The starting design was an antibody Fv modelled against the epsilon subunit of F0F1 ATP synthase from Bdellovibrionales, where it lay across several strands and their adjoining loops. All structures and binding effects described here were computed predictions, and none was measured in an experiment.

Target sequence: MQLSLISPDKLVFNNKAVSSIAVVSTEGCLQVLKGHAPLLTTLGKGALKFYDINKKAFSSYFVEGGYLEVSPQGNVLILAETLKD

Starting design: VH: EVQLQESGPSLVKPSQTLSLTCSVTGDSVSSDYWSWIRKFPGNKLEYMGYIDNEGETSYHPSLKSRISITRDTSKNQHYLQLSSVTTEDTATYYCANNFTGYWGEGTLVTVSA VL: DIVLTQSPATLSVTPGDSVSLSCRASQSVDNYLHWYQQKSHESPRLLIKYAKYRASGIPSRFSGSGSGTDFTLSINSVETEDFGMYFCQQSYNDPYTFGGGTKLEIK

Structure prediction before any mutation:
């Protein structure tokens, strides 16, 4: 599955190949894996973690606010209001 | 506020290398995607390529043998080089911050003998 | 390459009209479709990112919809400053591509 991460003032990356995504939504902790149903939710305050397939490593960001969308194709879009490494 | 400004020659002869500079203020060239787009006569836009926040590049396949996008983080600039130009490379060239909507003013480059 | 076909090529309207501009992709681009405006003697500016999210500072009269292959930019009550060129752009597959544009002009 692919992940795109956008902050208010820049594109952090587009279409990064990932195998798992963990994030804090306003309704609790959320994990997105391949085959996840379409979803639109709001983000809370916490870690965004994902496994980068090409780097074979986890990456992490701190996110506060914004949106997460899982498309019908299973691609994930995160529009973060606050984003920190 | 991010600001971008293209600079370089407005006239280039066929077979020469077109070299343009994009100067960036208000953001770091090492922290974002930076791209080059050109607009041909007749309002056709072509996405030439980009350099990402890790310094990796992606180029339009039709340009891949002739194009180079590089950066200098100490000067906060990124660069376009397009070799072996022809009159068909005559266009307005823009540098842009990808997907945030900040574009330079554009610079017209004419390729003429 | 993914071809984006914009229609109509030209749209003539009176200020106050509401309009829709179409962008059709030759294959699915999911929601990776963006809309730009370019006025005469100005640089392009981003209006809508990822099909439906307005860029910072864009008036609410602009909205986007669609996914997959069919996308629409809507302008509710066109203002005189809205006349110019409109382009769609996809970032789903390399190379990224633009549509041919729609010219919005005063009737």
């Amino acid at each position: 599955m692919q992940l795109s991460l956008i902050s208010p003032d820049k594109l952090v990356f587009n279409n990064k190949a990932v195998s798992s995504i963990a994030v804090v939504s306003t309704e609790g902790c959320l994990q997105v894996l391949k085959g996840h149903a379409p979803l639109l939710t709001t983000l809370g305050k916490g870690a965004l973690k994902f496994y980068d397939i090409n780097k074979k490593a986890f990456s992490s960001y701190f996110v506060e606010g914004g949106y997460l969308e899982v498309s019908p194709q299973g691609n994930v879009l995160i529009l973060a209001e606050t984003l920190k490494d | 506020e991010v600001q971008l400004q293209e600079s370089g020659p407005s006239l280039v002869k066929p077979s020469q290398t077109l070299s343009l500079t994009c100067s960036v203020t208000g953001d770091s060239v090492s922290s974002d995607y930076w791209s080059w787009i050109r607009k041909f006569p007749g309002n056709k836009l072509e996405y030439m390529g980009y350099i990402d926040n890790e310094g990796e590049t992606s180029y339009h396949p039709s340009l891949k043998s002739r194009i180079s996008i590089t950066r200098d983080t100490s000067k906060n600039q990124h660069y376009l080089q397009l070799s072996s130009v022809t009159t068909e490379d005559t266009a307005t060239y823009y540098c842009a911050n990808n997907f945030t909507g900040y574009w330079g003013e554009g610079t017209l480059v004419t390729v003429s003998a | 390459d993914i071809v984006l076909t914009q229609s109509p090529a030209t749209l003539s309207v009176t200020p106050g009209d509401s309009v829709s501009l179409s962008c059709r992709a030759s294959q699915s681009v999911d929601n990776y479709l963006h809309w730009y405006q370019q006025k005469s003697h100005e640089s392009p500016r981003l209006l809508i990112k990822y099909a439906k999210y307005r860029a910072s500072g864009i008036p609410s009269r602009f909205s986007g919809s669609g996914s997959g292959t069919d996308f629409t930019l809507s302008i509710n009550s066109v203002e005189t400053e809205d006349f110019g060129m409109y382009f769609c752009q996809q970032s789903y597959n390399d190379p990224y591509t633009f549509g041919g544009g729609t010219k919005l002009e005063i009737k």

Residues are numbered sequentially along each chain, without an antibody numbering scheme. Heavy-chain Asp32, Tyr33, Phe99 and Thr100 gathered around the target's stretch from Asp9 to Phe13, and heavy-chain Glu54 formed a salt bridge with target Lys55. Light-chain Tyr32, Tyr50, Ser91, Tyr92 and Tyr96 made hydrogen bonds around target Asn14 and Asn15. Light-chain Asp30 reached target Ser71 and Asn75, while light-chain Lys52 and Tyr53 met target Glu69. This design was the first baseline, the running best against which each trial was judged.

With tyrosine in place of heavy-chain Asn98, predicted affinity fell sharply. The asparagine, in CDR-H3, had only grazed target Leu11, and the variant could not be placed reliably on the target. There may have been no room for a ring here, since a residue with little target contact can still be tightly enclosed.

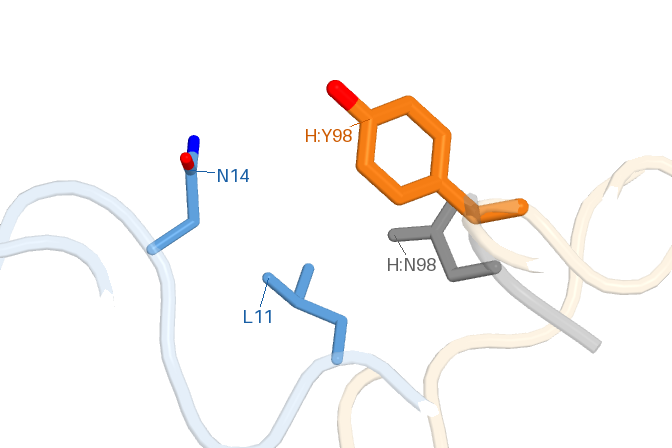
Tyrosine (orange) in place of heavy-chain Asn98 (gray), with target Leu11 and Asn14 in blue. Each close-up shows one of several predicted models, with close polar atoms joined by dashes; a bond that most other predictions lack is treated as absent in the text.

Under a pair of CDR-H1 edits, asparagine in place of heavy-chain Asp32 and phenylalanine in place of heavy-chain Tyr33, predicted affinity went up. Asn32 kept the aspartate's contact with target Lys10 and added hydrogen bonds to the backbone of target Asp9 and Leu11, plausibly because an amide can donate as well as accept. Phe33 stayed against target Leu11 but lost target Phe13, and light-chain Lys49 came to rest on target Leu79. The trial could not divide the credit between the edits, and both entered the baseline.

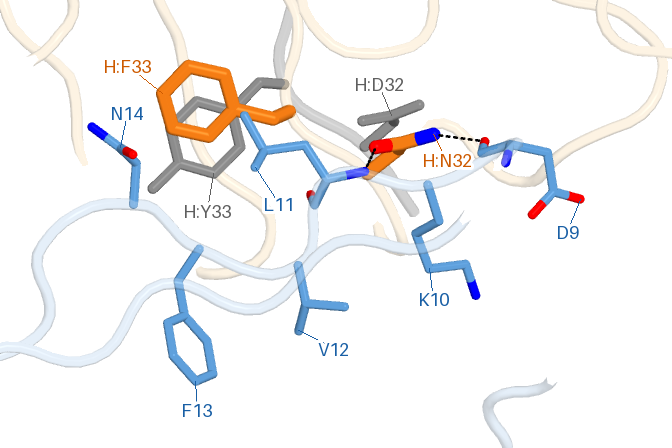
Asparagine and phenylalanine in place of heavy-chain Asp32 and Tyr33, with target Asp9 through Asn14.

Threonine in place of light-chain Tyr96 greatly weakened modelled binding. The CDR-L3 tyrosine had hydrogen-bonded to target Asn14, and no dependable binding arrangement emerged without it. Threonine also has a hydroxyl, but probably held it too near the backbone to span the same gap.

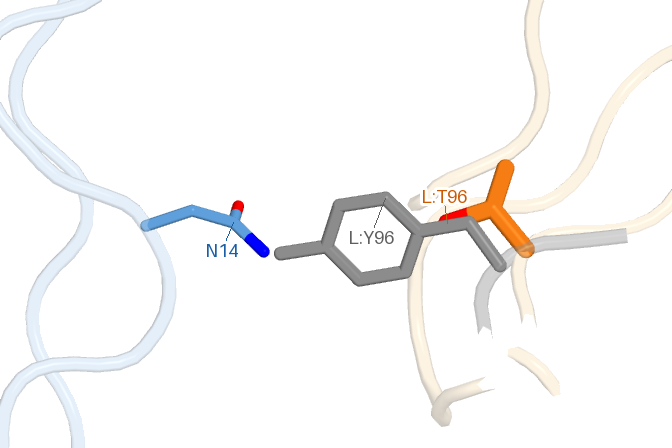
Threonine in place of light-chain Tyr96, with target Asn14.

For isoleucine in place of heavy-chain Asn97, the prediction was that binding was far down. This CDR-H3 asparagine had merely brushed target Leu11, and the variant's position on the target was uncertain. So faint a contact did not explain the loss, though the polar side chain may have helped shape the loop.

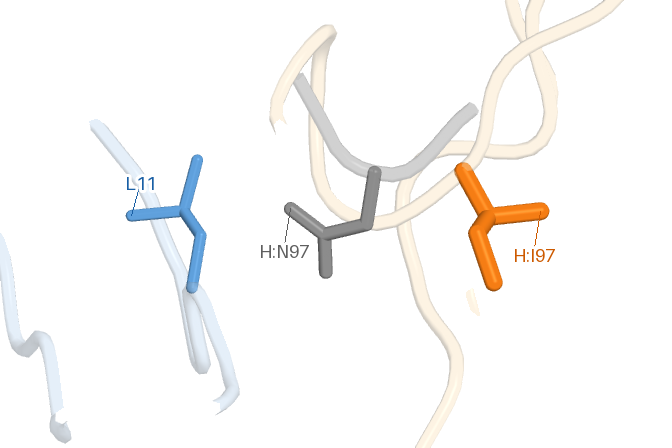
Isoleucine in place of heavy-chain Asn97, with target Leu11.

In the variant with arginine in place of light-chain Tyr50, the binder's predicted hold was much weaker. The CDR-L2 tyrosine had lain against target Ile6 and Leu77 while hydrogen-bonding to target Asn14. Arginine gave no convincing complex, perhaps because a flexible, charged side chain was a poor cover for those hydrophobic residues.

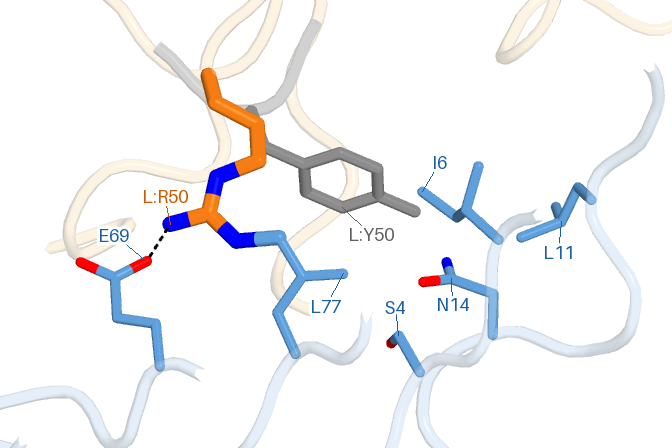
Arginine in place of light-chain Tyr50, with target Ile6, Asn14 and Leu77 among the residues drawn.

With glutamate in place of light-chain Asp30, computed affinity fell. At this CDR-L1 position, both acids hydrogen-bonded to target Ser71 and Asn75 and leaned on target Gln73, so the contacts did not account for the difference. The longer side chain may have paid more in strain or lost freedom to reach the same partners.

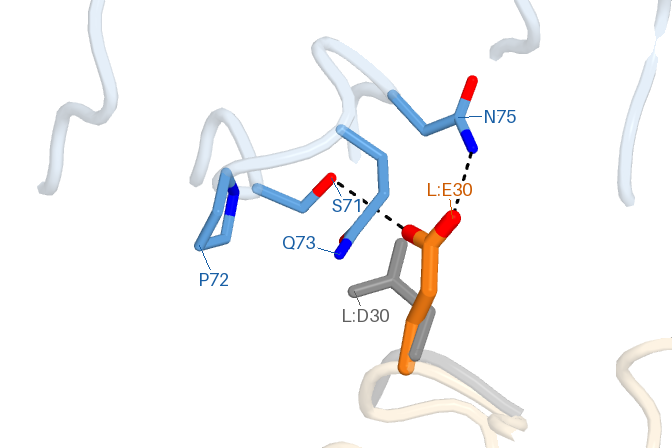
Glutamate in place of light-chain Asp30, with target Ser71, Pro72, Gln73 and Asn75.

Under the edit putting asparagine in place of heavy-chain Thr100, predicted affinity went up. The CDR-H3 threonine had nestled against target Ile6 and Pro8 through Leu11. Asparagine still touched target Asp9 and Lys10, and now hydrogen-bonded to the backbone of target Ser7, Pro8 and Leu11. Satisfying those exposed backbone groups apparently outweighed some lost packing, including that of light-chain Lys49 on target Leu79. The edit joined the baseline.

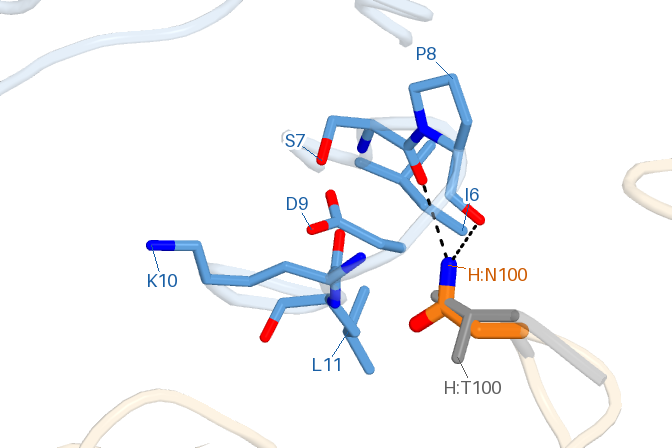
Asparagine in place of heavy-chain Thr100, with target Ile6 through Leu11.

Glycine in place of light-chain Tyr92 severely weakened predicted binding. In the baseline, this CDR-L3 residue hydrogen-bonded to target Gln73 and, through its own backbone, to target Asn15. The variant had no trustworthy placement. Glycine could in principle have kept the backbone bond, but removing the side chain may have loosened the loop that presented it.

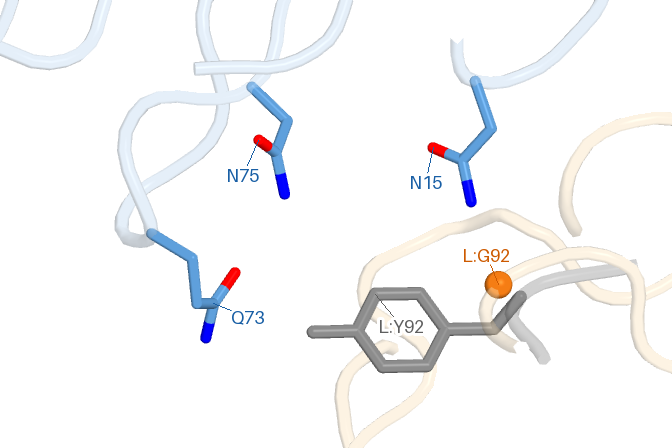
Glycine in place of light-chain Tyr92, with target Asn15, Gln73 and Asn75.

The computed call for tyrosine in place of heavy-chain Phe99 was that binding was steeply down. The CDR-H3 phenylalanine had pressed against target Leu11, and the variant did not settle into a clear complex. The only addition was a hydroxyl, which suggested a snug, nonpolar site with no room or partner for it.

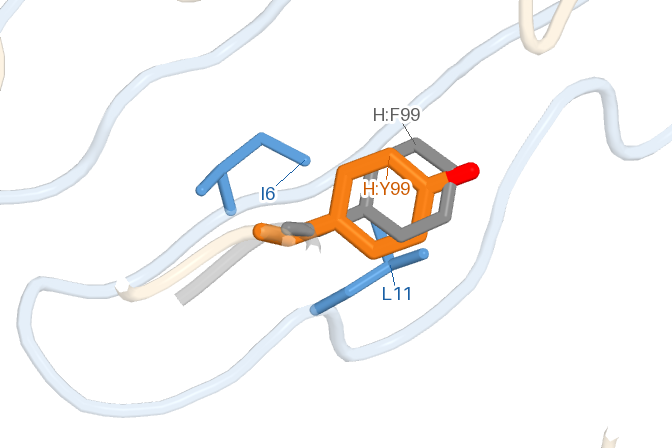
Tyrosine in place of heavy-chain Phe99, with target Ile6 and Leu11.

In the variant with tyrosine back in place of heavy-chain Phe33, the modelled hold was much weaker. Either ring rested on target Leu11, but with tyrosine, heavy-chain Asn53 lost its hydrogen bond to the backbone of target Val12. The hydroxyl may have disturbed the neighboring fit. This reversal isolated one of the earlier paired edits and showed that phenylalanine mattered in this baseline.

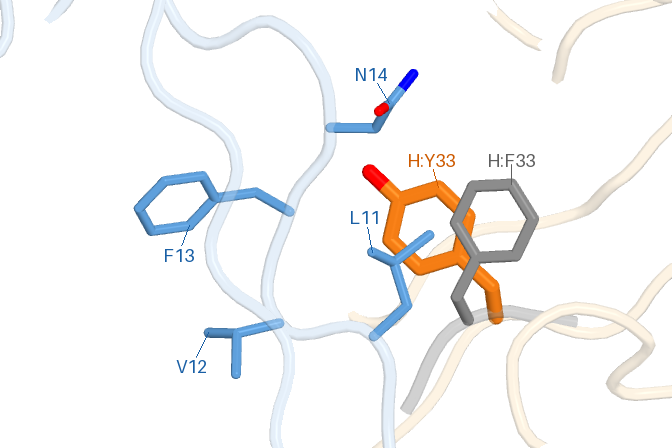
Tyrosine in place of heavy-chain Phe33, with target Leu11 through Asn14.

With tryptophan in place of light-chain Asn31, predicted affinity stayed about where it was. The CDR-L1 asparagine had skimmed target Glu69, Ser71 and Leu77, whereas tryptophan packed against these and target Val70. Next door, light-chain Tyr32 gained contact with target Asn75 but lost its hydrogen bond to target Ser4 and its packing on target Asn14. Gains and losses seemed to cancel, and the edit was not kept.

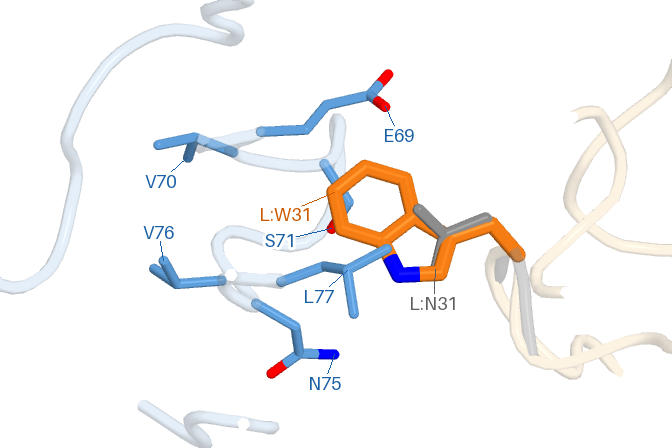
Tryptophan in place of light-chain Asn31, with target residues including Glu69, Val70, Ser71 and Leu77.

Under histidine in place of heavy-chain Phe33 together with arginine in place of light-chain Tyr53, expected affinity went far down. The phenylalanine had covered target Leu11, while the CDR-L2 tyrosine had covered target Leu77 and Leu79 and hydrogen-bonded to target Glu69. No reliable complex emerged. Both edits put more polar groups opposite leucines, so either or both could have been responsible.

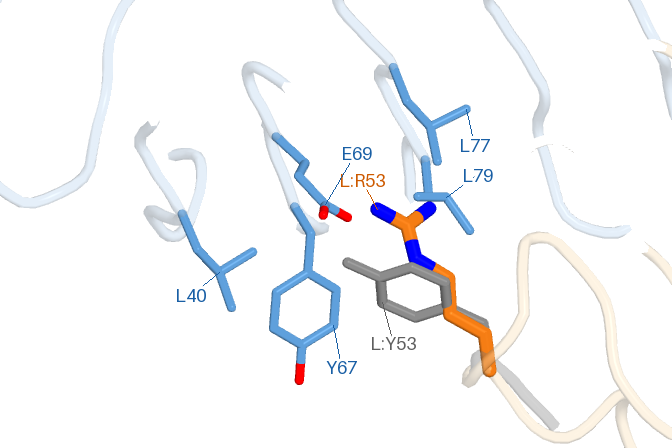
Arginine in place of light-chain Tyr53, laid onto the earlier design's pose, with target residues including Glu69, Leu77 and Leu79.

Tryptophan in place of heavy-chain Tyr102 greatly weakened computed binding. Both the old and new rings sat against target Asp9 from the end of CDR-H3, so the contacts offered no explanation. The broader ring might have fitted less well within the antibody itself.

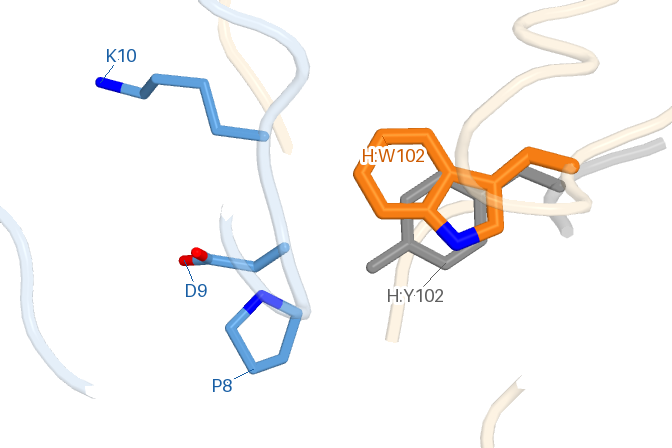
Tryptophan in place of heavy-chain Tyr102, with target Pro8, Asp9 and Lys10.

For methionine in place of light-chain Ser91, the prediction had binding sharply down. This CDR-L3 serine had used its backbone to hydrogen-bond with target Asn14 and Asn15, and the variant could not be positioned with any certainty. A long side chain may have crowded the loop away from those partners.

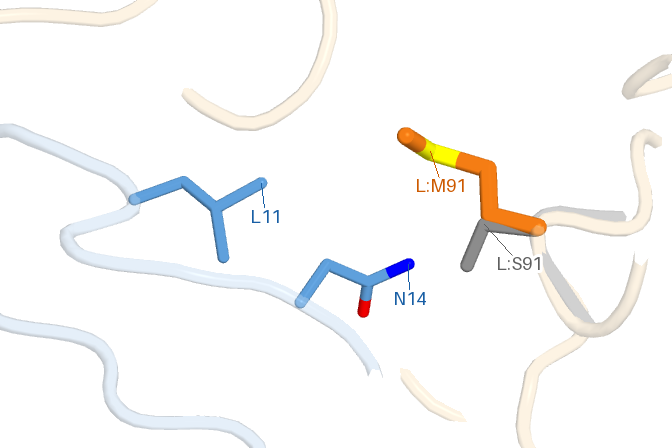
Methionine in place of light-chain Ser91, with target Leu11 and Asn14.

In the variant with asparagine in place of light-chain Tyr96, the predicted hold was far weaker. The hydrogen bond to target Asn14 disappeared, and asparagine found no lasting contact of its own. Elsewhere, target Lys10 gained a salt bridge from heavy-chain Asp27 and a hydrogen bond from heavy-chain Ser31, and heavy-chain Phe33 met target Phe13, but these did not compensate. Like threonine, asparagine was probably too short.

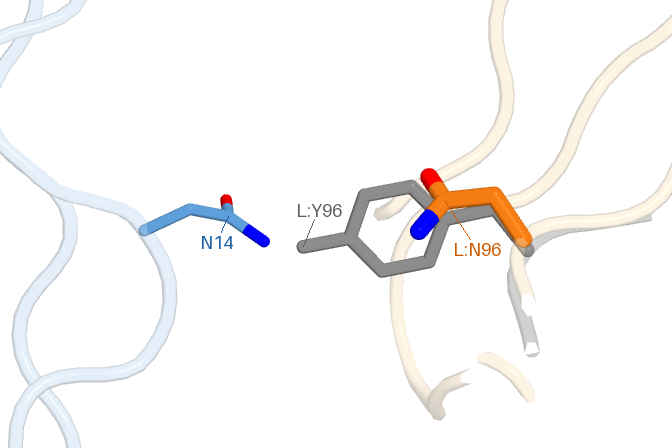
Asparagine in place of light-chain Tyr96, with target Asn14.

With valine in place of light-chain Tyr96, modelled affinity fell steeply. Valine's side chain could not replace the hydrogen bond to target Asn14, and the complex was poorly defined. Small polar and nonpolar replacements had now fared alike, suggesting that the site needed tyrosine's reach and bulk, perhaps along with its hydroxyl.

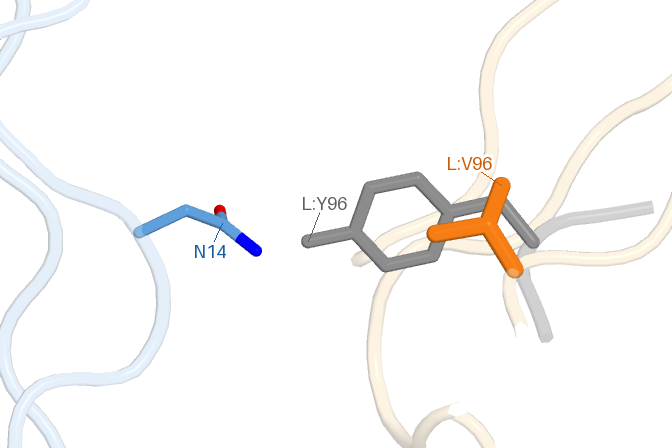
Valine in place of light-chain Tyr96, with target Asn14.

Under methionine in place of heavy-chain Glu54 and histidine in place of light-chain Tyr50, predicted affinity went down a long way. Methionine could not keep the CDR-H2 salt bridge to target Lys55, and histidine offered a smaller, more polar ring to target Ile6 and Leu77. The variant lacked a credible placement, and the effects of the edits could not be separated.

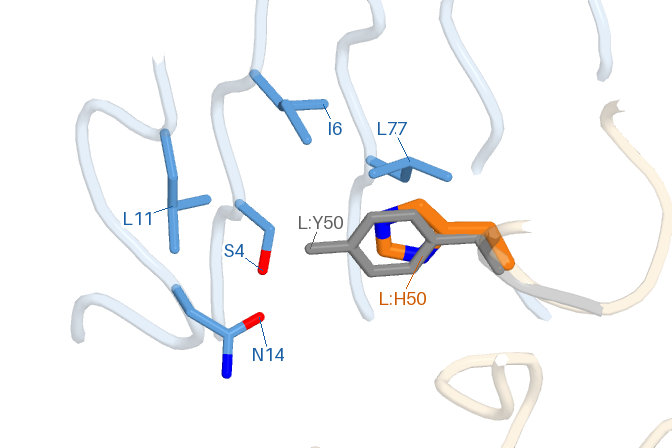
Histidine in place of light-chain Tyr50, laid onto the earlier design's pose, with target residues including Ile6, Asn14 and Leu77.

Arginine in place of light-chain Tyr32 greatly strengthened predicted binding. It gave up the CDR-L1 tyrosine's packing on target Asn14 and Asn15, kept the hydrogen bonds to target Ser4 and Asn15, and also bonded to the backbone of target Val76. Heavy-chain Asn100 gained contact with target Ile6 as well. Arginine's length and hydrogen-donating tip probably suited this polar patch better than a ring did, and the edit entered the baseline.

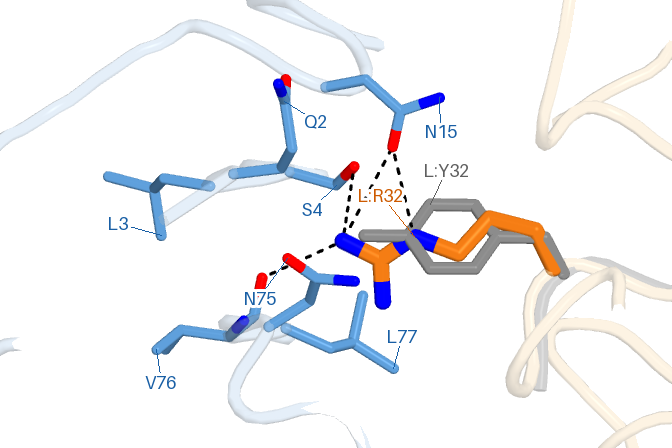
Arginine in place of light-chain Tyr32, with target residues including Ser4, Asn15 and Val76.

The best design overall therefore carried heavy-chain Asn32, Phe33 and Asn100 and light-chain Arg32. It was predicted to bind far better than the starting design, and its interface was modelled with confidence.

Final design: VH: EVQLQESGPSLVKPSQTLSLTCSVTGDSVSSNFWSWIRKFPGNKLEYMGYIDNEGETSYHPSLKSRISITRDTSKNQHYLQLSSVTTEDTATYYCANNFNGYWGEGTLVTVSA VL: DIVLTQSPATLSVTPGDSVSLSCRASQSVDNRLHWYQQKSHESPRLLIKYAKYRASGIPSRFSGSGSGTDFTLSINSVETEDFGMYFCQQSYNDPYTFGGGTKLEIK

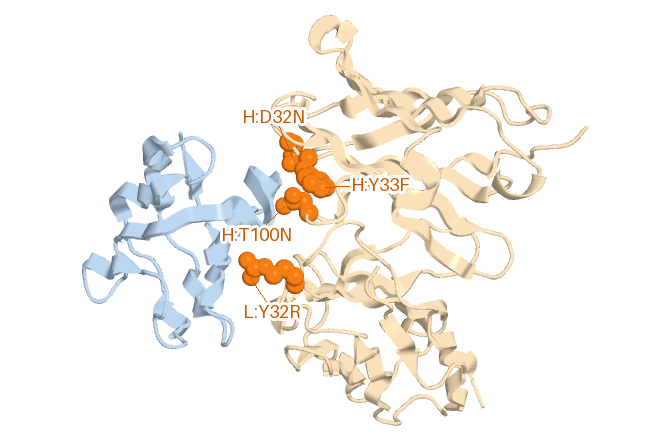
The whole final complex, with the target pale blue, the binder pale orange and the side chains that differ from the start as orange spheres.

Taken together, the predictions favored side chains that hydrogen-bonded to this target's exposed backbone. Heavy-chain Asn100 did so along target Ser7 to Leu11, and light-chain Arg32 at target Val76. Heavy-chain Asn32 fitted the same pattern, although it was never tested alone. Around target Leu11 they favored plain nonpolar rings, with phenylalanine preferred to tyrosine at heavy-chain positions 33 and 99.

On the light chain, they favored Tyr50 over target Ile6 and Leu77, Tyr96 reaching to target Asn14, and the short acid Asp30 beside target Ser71 and Asn75. Light-chain Ser91 and Tyr92 were best kept as well, probably to position their backbone against target Asn14 and Asn15. Light-chain Tyr53 and heavy-chain Glu54 also carried contacts, but were changed only in paired edits, so their separate worth remained uncertain.

The predictions argued against shrinking light-chain Tyr92 or Tyr96, putting a positive charge at light-chain position 50, or placing bulkier side chains at light-chain position 91 and heavy-chain positions 97, 98 and 102. Extra packing alone, as with tryptophan at light-chain position 31, brought no predicted benefit. What they favored was added hydrogen bonding to the target's backbone, with the aromatic cover on its hydrophobic residues left in place.